# Design review: a minibinder against a Chitinophagaceae prolyl isomerase

The target is a peptidyl-prolyl cis-trans isomerase from Chitinophagaceae, a type of enzyme that speeds rotation about the peptide bond preceding proline. Its site is an aromatic pocket bordered by a glycine-rich loop that carries an arginine.

Target sequence: MKRTALCLLAAVTVTLAANAQTKKPVAKPGIKTPAAPAKSVPAAPVLKNSTDSFSYAVGCNIATSMKQQGITNVNAAMLQKAIDDVLRGRPRLLNDEQANIALQTKMEEISNQKSSGEKIKGEAFLASNKKKAGVTVLPNGLQYEVLQSGAANGAKPTVEDTVVVHYVGTLIDGTKFDASTDRGEPAEFPLGGVIRGWTEILQLMKVGDKWKVAIPSQLAYGDRGAGGAIPPGATLVFEIELLNIKPAVK

Starting 70-residue minibinder: DEEELRIFEAFAEEQLKKYEGGSPEERDQAIDSMDRLLQFFLNLNPGDEELKKRFRQAHAYFRLIMPPRD

Here is the predicted structure of the unmutated complex.
């Protein structure tokens, strides 16, 4: 339950520790102003000293990290007050436990909003995909289309086996997030250790099969997603070719 | 660069081992560490989109065998 708050704090800590590469006072620009109007030119904010530059850089790093996590709206006055209270040793409005709860609650809200929106897109995709000729819908919500069929008596893997596959994984918009073909060789996976949709669908495939599989998020990465290319709540599309089965070794 | 990818993969293998041998809490921690590892290397390379794509693909490979727990 504290993982999201810890990630935010860790990102800030790592950013602050990386100061060794900054070496710059910033020289100013030489901007020439034409004849100025009599007034109303507000004073530009300036970075007067190294403390100002450091403070602004910390703010930039924090805000960049917040945007990457989907946080786009913060109360800057409360953020400033919290920094002042901690650094000055003043009484805090939230103790550590209360602060962690507030962080966790907000990050869960953001993740759930992203996941809900993505699930709606996935549901629309699945509703459309099941209407295509050749698509089979399983009771667990998996959908598949046979692209190539192996021999009728081909072997099917069990959950204890290792499968040898070629695969391409995409989001529902076609964005590729992984492919064994980009690495130039088949991948091997213990079937009991992969995402649930793979475990279920590959047991229905026989060697030589190539299927196109749509996997609802609850059988893939769920509300968590997979931080890089797979958002929370994403429905995934895989093309999976089962090349071989390596039976379990005792 | 290629050295950074090797370092990423070595740390990722370490998280996979913790996941495979872990309690439910340890598995969640390994998944979180895996996602933080990706973010760390992306932040080291803010202008190199090709290298960032390679990190994301490697991350996705490891996460395929580190599914969330029910």
């Amino acid at each position: 339950m504290k993982r999201t708050a810890l990630c935010l704090l860790a990102a800030v800590t790592v950013t602050l520790a990386a100061n060794a590469q900054t070496k710059k006072p910033v020289a100013k620009p030489g901007i020439k102003t034409p004849a100025a109007p009599a007034k109303s030119v507000p004073a530009a904010p300036v970075l007067k000293n190294s403390t100002d530059s450091f403070s602004y850089a910390v703010g930039c790093n924090i805000a960049t990290s917040m945007k990457q996590q989907g946080i786009t709206n913060v109360n800057a006055a409360m953020l400033q007050k919290a920094i002042d209270d901690v650094l000055r040793g003043r009484p805090r409005l939230l103790n550590d436990e209360q602060a962690n709860i507030a962080l966790q609650t907000k990050m869960e809200e953001i993740s759930n909003q992203k996941s809900s929106g993505e699930k709606i897109k996935g549901e629309a995709f699945l509703a459309s995909n099941k209407k295509k000729a050749g698509v089979t819908v399983l009771p667990n919500g998996l959908q598949y289309e046979v692209l190539q069929s192996g021999a009728a008596n081909g072997a099917k893997p069990t959950v204890e086996d290792t499968v040898v596959v070629h695969y391409v994984g995409t989001l529902i918009d076609g964005t590729k997030f992984d492919a064994s073909t980009d690495r130039g060789e088949p991948a091997e996976f213990p079937l009991g250790g992969v995402i649930r949709g793979w475990t279920e669908i590959l047991q229905l495939m026989k060697v030589g099969d190539k299927w196109k599989v749509a996997i609802p998020s609850q059988l893939a990465y769920g509300d968590r997603g997979a931080g890089g290319a797979i958002p929370p709540g994403a429905t995934l599309v895989f093309e999976i070719e089962l090349l071989n089965i390596k039976p379990a070794v005792k | 660069d290629e050295e950074e990818l090797r370092i990423f993969e070595a740390f990722a293998e370490e998280q996979l081992k913790k996941y495979e041998g872990g309690s439910p809490e340890e598995r969640d921690q390994a998944i979180d560490s895996m996602d933080r590892l990706l973010q760390f290397f992306l932040n080291l390379n803010p202008g190199d989109e090709e290298l960032k794509k390679r990190f994301r693909q490697a991350h996705a490979y490891f996460r395929l065998i580190m599914p969330p727990r029910d």

All structures and binding effects here are computational predictions, with no experimental measurement behind them.

At the start, Leu64 on binder helix 3 sits among target Tyr167, Phe189, Ile195 and Trp198, while Asp28 and Asp32 on helix 2 form salt bridges with target Arg224. Each mutant is compared with the parent sequence, meaning the best design up to that point. Residues belong to the binder unless labelled as the target's.

## D32N

D32N is predicted to be tolerated, with no clear gain, so the parent sequence stays. Asp32 pairs with target Arg224 and lies against target Arg3, whereas the neutral Asn32 only grazes the former. This charge seems dispensable, perhaps because Asp28 already supplies an acidic partner.

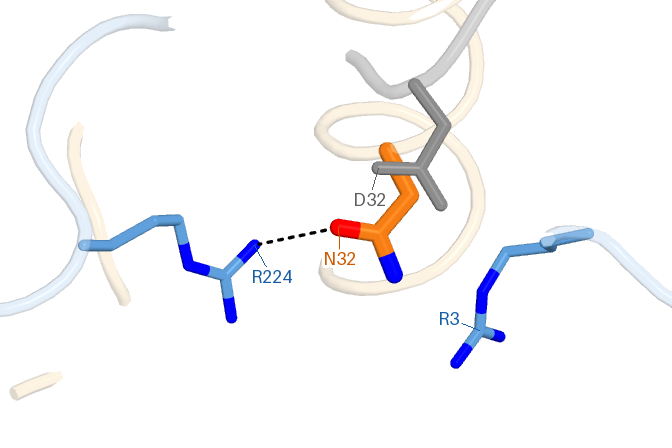
D32N beside target Arg3 and Arg224, with the old side chain in gray, the new one in orange and target residues in blue. Here and below, any dashes link polar atoms that lie close in one sampled model; a bond that most other predictions lack is treated as absent in the text.

## I65Q

I65Q is predicted to strengthen binding and is carried forward. Both side chains rest against target Phe189 from the end of helix 3. Elsewhere, Gln57 gains contact with target Asp178 and Pro67 leaves target Gly193. A polar amide may suit the pocket's rim, but the contacts do not clearly explain the gain.

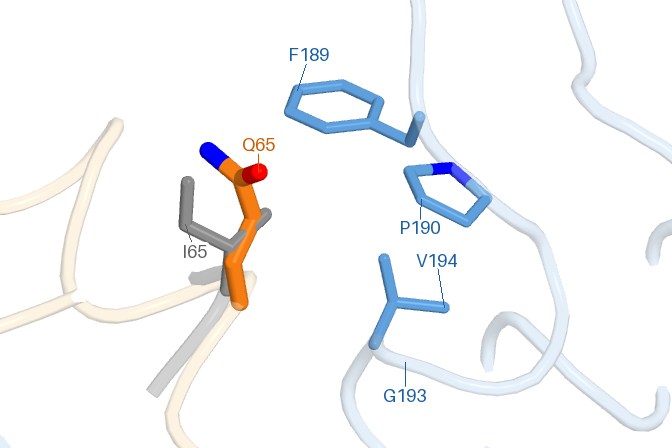
I65Q with target Phe189, Pro190, Gly193 and Val194.

## D28E and R36E

Together, D28E and R36E are predicted to be severely damaging and are dropped. The mutant cannot be placed reliably on the target. In the parent sequence, Asp28 pairs with target Arg224, while Arg36 has no consistent partner. Lengthening the acid could disturb that salt bridge, and reversing the charge at 36 could add repulsion along an already acidic helix 2. The two effects cannot be separated.

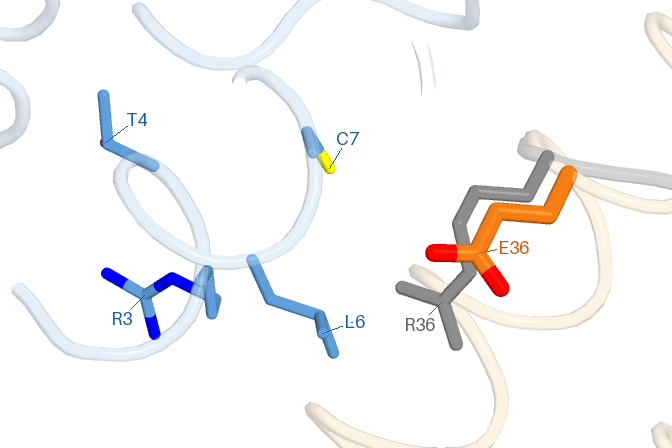
R36E with target Arg3, Thr4, Leu6 and Cys7.

## R36Q, P46A and H59Y

Predicted affinity is lower with R36Q, P46A and H59Y, and none is kept. Position 36 and loop position 46 lack a stable target contact before and after. Tyr59 retains the histidine's contacts with target Ala226 and Gly227 and adds a hydrogen bond to the latter's backbone. Asp32 meets target Arg3, but Gln57 loses target Asp178. The extra hydrogen bond evidently does not offset the combination's cost, whose source is unclear.

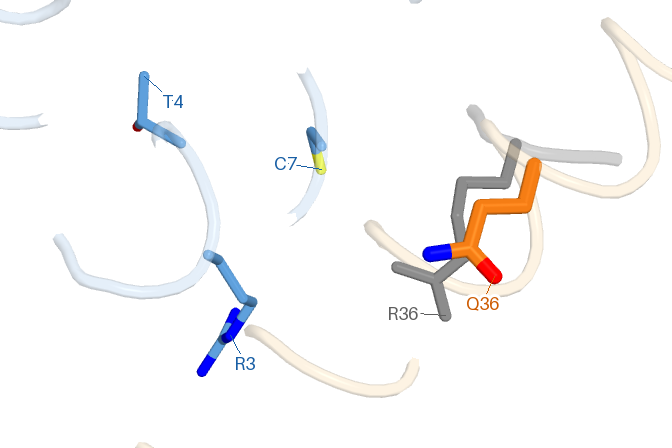
R36Q with target Arg3, Thr4 and Cys7.

## R27K, H59N and P68E

The mutant carrying R27K, H59N and P68E is expected to be a weaker binder and is set aside. Position 27 stays off the interface, and Asn59 only brushes target Ala226 and Gly227, where histidine packed. Glu68 trades proline's contact with target Tyr221 for a salt bridge to target Arg224. Leu38 reaches target Gly227, while Pro67 loses target Ile195. One possible cost is a looser binder tail without the rigid Pro68.

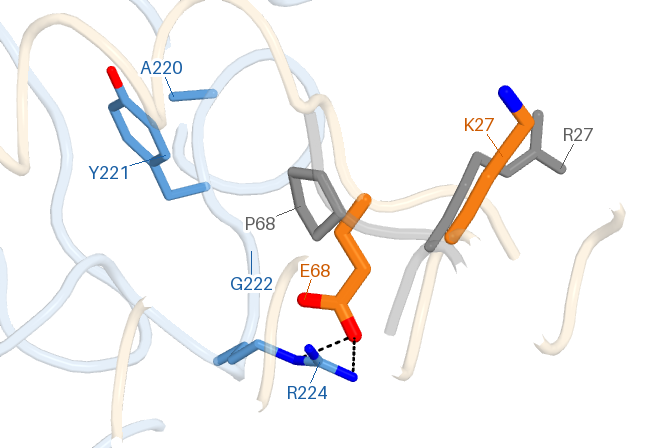
P68E and R27K with target Ala220, Tyr221, Gly222 and Arg224.

## R56F, Y61W and R63V

For R56F, Y61W and R63V, the predicted effect is strongly negative, and the parent sequence stands. No dependable binding arrangement emerges. Beforehand, Arg56 skims target Phe177, and Tyr61 lies against target Arg183 and Phe189. Arg63 contacts target Tyr221 and Ala226 and hydrogen-bonds to the backbone of target Gly225. A valine side chain cannot make that bond, though either new aromatic ring could also contribute to the loss.

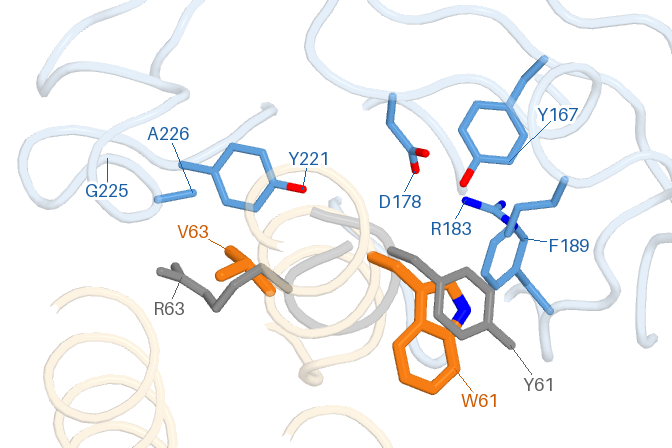
R63V and Y61W, overlaid on the parent sequence's pose, with target Tyr167, Asp178, Arg183, Phe189, Tyr221, Gly225 and Ala226.

## D35F and Q65R

D35F with Q65R is predicted to weaken binding greatly and is rejected. Phe35 settles on target Gly227, which aspartate only grazed, and Arg65 keeps the contact with target Phe189. Asp32, Phe40 and Arg56 pick up target Arg3, Val14 and Gly228, respectively, while Ile31 loses target Arg224. The bulky ring may displace helix 2, but these contacts do not readily explain so large a loss.

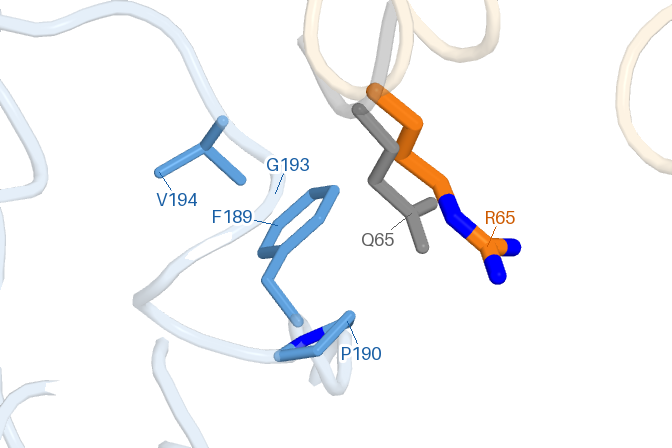
Q65R with target Phe189, Pro190, Gly193 and Val194.

## R36S and R63M

Combining R36S and R63M lowers predicted affinity, so neither is retained. Ser36 makes faint new contacts with target Cys7 and Ala10. Met63 still lies against target Ala226, and its backbone hydrogen-bonds to target Tyr221, but arginine's bond to target Gly225 is gone. Phe40 gains target Val14 and Gln57 loses target Asp178. The missing link to the target loop is a plausible cause.

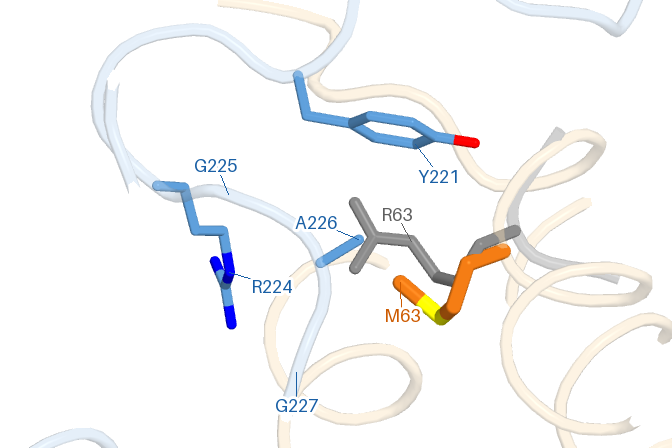
R63M with target Tyr221, Arg224, Gly225, Ala226 and Gly227.

## A60H and Y61F

A60H and Y61F are jointly predicted to be advantageous, and both enter the parent sequence. Ala60 touches only target Asp178. His60 reaches target Phe177, Asp178, Tyr221 and Phe238, hydrogen-bonding to the aspartate and the tyrosine. Its ring appears to fill aromatic space while satisfying the polar groups there.

Phe61 keeps target Phe189 but gives up target Arg183. The binder also shifts, with Gln57 bonding to the backbone of target Ala179 and Leu64 meeting target Val194. This mutant alone cannot divide the credit between its mutations.

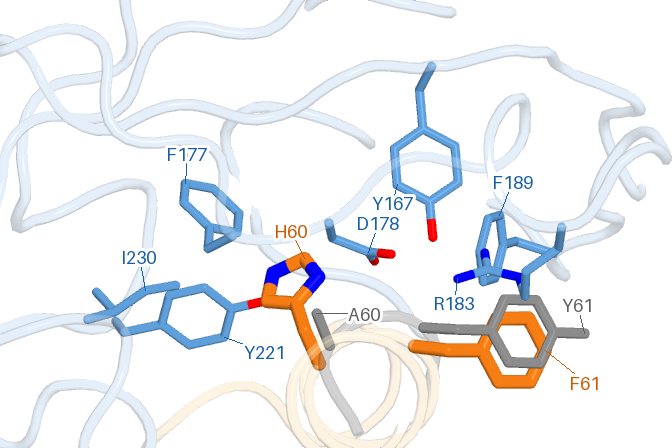
A60H and Y61F with target Tyr167, Phe177, Asp178, Arg183, Phe189, Tyr221 and Ile230.

## H60A

The reversion H60A is predicted to be highly damaging, so His60 stays. Alanine retains only the contact with target Asp178, losing the aromatic packing and both hydrogen bonds. Gln57 also loses its bond to target Ala179. Because Phe61 remains, this mutant isolates a large predicted contribution from the histidine.

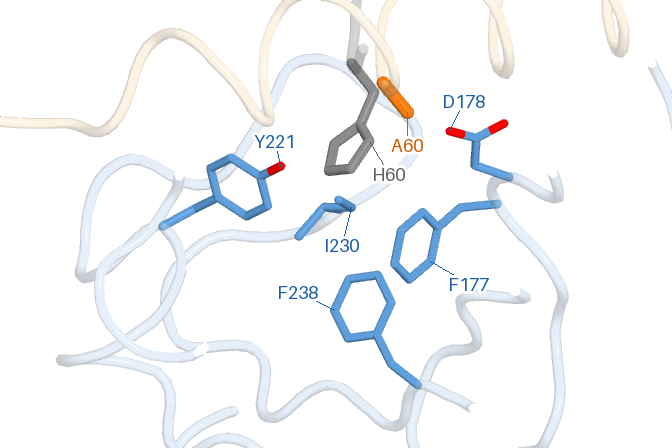
H60A with target Phe177, Asp178, Tyr221, Ile230 and Phe238.

## L37A

L37A leaves predicted affinity essentially unchanged, and the parent sequence is retained. Neither leucine nor alanine at this helix 2 position engages the target consistently. Both suit a helix, which may explain the tolerance.

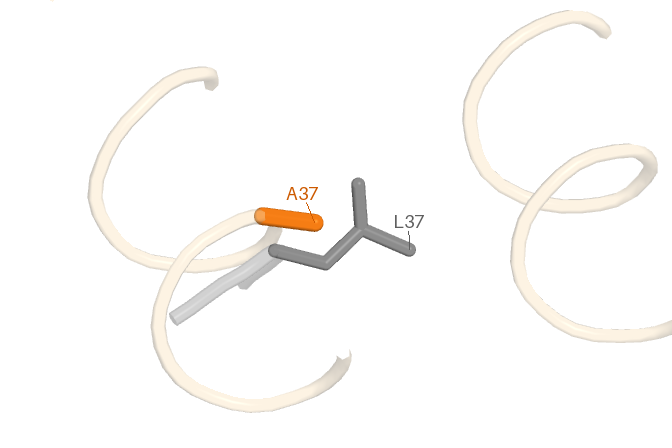
L37A, with no target residue near enough to be drawn.

## D35L and H60L

With D35L and H60L, the mutant is expected to be a much weaker binder and is discarded. Its placement on the target is uncertain. In the parent sequence, Asp35 now hydrogen-bonds to the backbone of target Gly227, and His60 bonds to target Asp178 and Tyr221. Leucine side chains can make none of these bonds. Given the alanine reversion, losing His60 may be explanation enough, leaving the cost of D35L unknown.

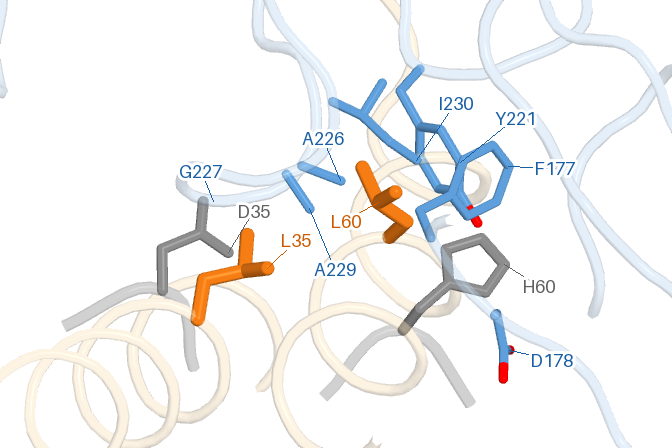
H60L and D35L, overlaid on the parent sequence's pose, with target Phe177, Asp178, Tyr221, Ala226, Gly227, Ala229 and Ile230.

## E20R, L37A and H59G

The predicted effect of E20R, L37A and H59G is positive, and all three are carried forward. Arg20 on helix 1 just reaches target Pro190, whereas glutamate had no regular partner, and position 37 remains uninvolved. Gly59 gives up histidine's contact with target Ala226, while Arg56 gains a hydrogen bond to the backbone of target Gly228.

Removing the side chain at 59 may let the target loop settle against helix 3. L37A alone made little difference, which points toward the other mutations or the combination, but neither E20R nor H59G is isolated.

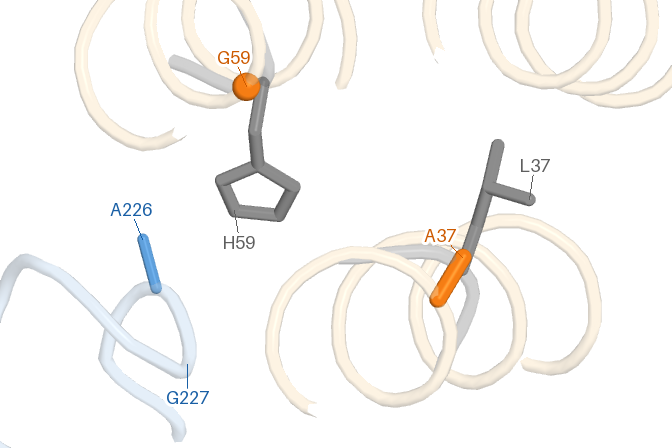
H59G and L37A with target Ala226 and Gly227.

## E4Y and D28W

E4Y and D28W give a far lower predicted affinity and are not kept. The mutant has no reliable modelled position on the target. Glu4 lies outside the interface, whereas Asp28 pairs with target Arg224. Replacing that small acid with a bulky, neutral indole is therefore the likelier cause.

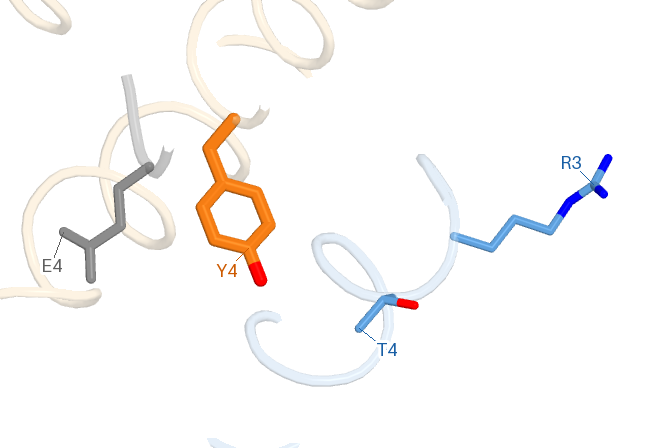
E4Y with target Arg3 and Thr4.

## L42H and P68I

L42H and P68I together are predicted to weaken binding sharply, so the parent sequence holds. His42 presses on target Gly228, which leucine only skimmed, and Ile68 contacts target Arg224 where proline met target Tyr221. Asp35, Leu38 and Gln39 gain contacts along the target's glycine-rich loop. However, Arg56 loses its bond to target Gly228, and His60 loses both of its hydrogen bonds. Extra contact at the rim seems poor compensation for disturbed bonding in the pocket.

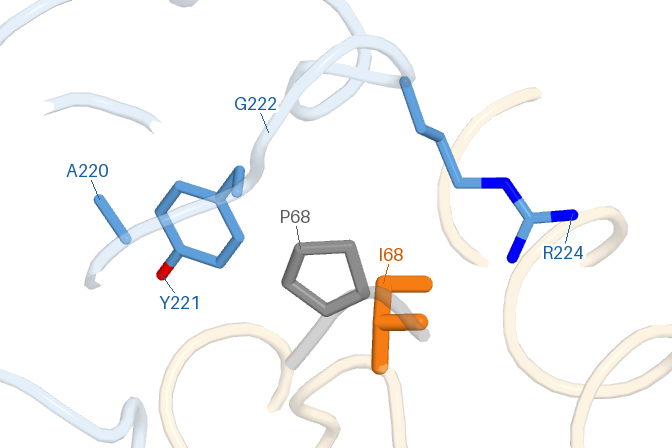
P68I with target Ala220, Tyr221, Gly222 and Arg224.

## H60F

H60F has a strongly negative predicted effect and is rejected. Phenylalanine keeps histidine's packing partners and adds target Tyr167 and Ile230, but cannot hydrogen-bond to target Asp178 or Tyr221. Gln57 also loses contact with target Asp182. Filling the pocket appears insufficient, probably because a nonpolar ring covers polar groups without giving them partners.

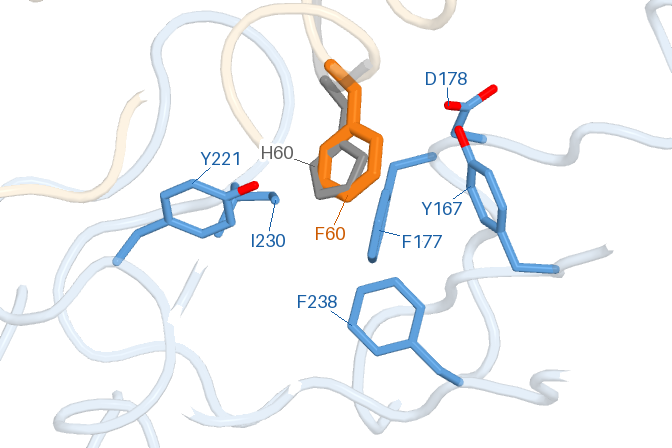
H60F with target Tyr167, Phe177, Asp178, Tyr221, Ile230 and Phe238.

## R63I

R63I is predicted to be very damaging, and Arg63 stays. No trustworthy complex emerges. Isoleucine lacks the reach and hydrogen-bond donors with which arginine spans target Tyr221 and Ala226 and bonds to target Gly225. Its branching near the backbone also suits a helix less well. This single mutation supports a role for Arg63 in the earlier losses with valine and methionine.

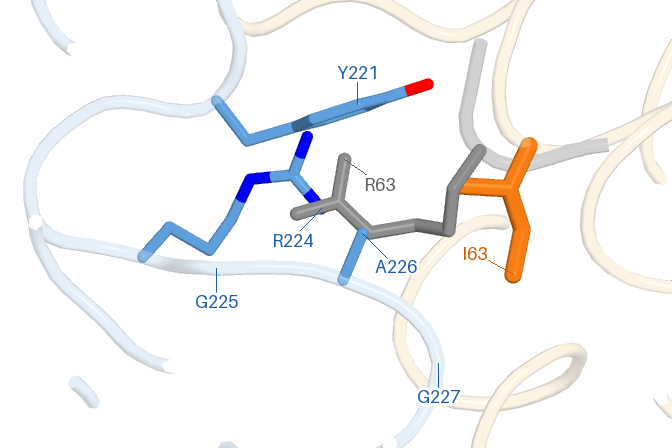
R63I with target Tyr221, Arg224, Gly225, Ala226 and Gly227.

## E20R, L37A, H59G, A60H, Y61F and I65Q combined

The best design carries these six mutations. It is expected to be a much stronger binder than the starting design, and its interface is modelled with confidence.

Final sequence: DEEELRIFEAFAEEQLKKYRGGSPEERDQAIDSMDRALQFFLNLNPGDEELKKRFRQAGHFFRLQMPPRD

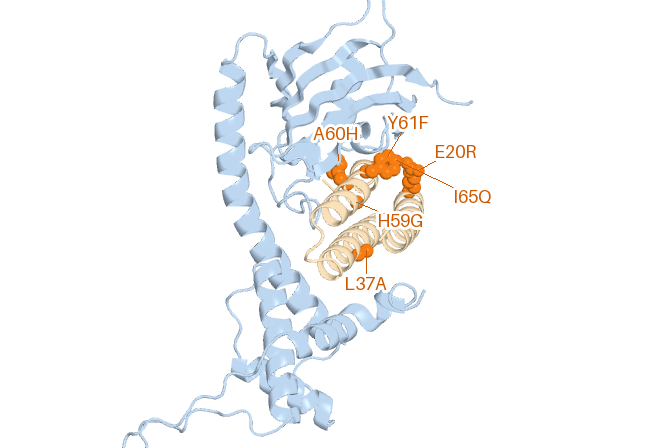
The whole final complex, with the target in pale blue, the binder in pale orange and side chains that differ from the start as orange spheres.

## What the predictions favor

The predictions favor a helix that brings both packing and hydrogen bonds to the pocket. The clearest preferences are histidine at 60, bonding to target Asp178 and Tyr221, and arginine at 63, reaching the backbone of target Gly225. Leu64, never varied, supplies an aliphatic side chain against target Phe189, Val194, Ile195 and Trp198, and its backbone bonds to target Ile195 and Tyr221. Phe61 and Gln65 also meet target Phe189, with glutamine preferred over isoleucine at 65.

Around the pocket, the evidence comes mostly from combined mutations and is less certain. It favors Asp28 opposite target Arg224, Asp35 and Arg56 bonding to the target loop's backbone, glycine at 59, and Pro68 against target Tyr221. Position 32 tolerates asparagine, and 37 tolerates alanine.

The predictions argue most firmly against nonpolar replacements at 60 and 63, and more tentatively against enlarging Asp28, making 35 hydrophobic or replacing Pro68. They do not favor extra contacts that come at the expense of the hydrogen bonds made by His60 and Arg63.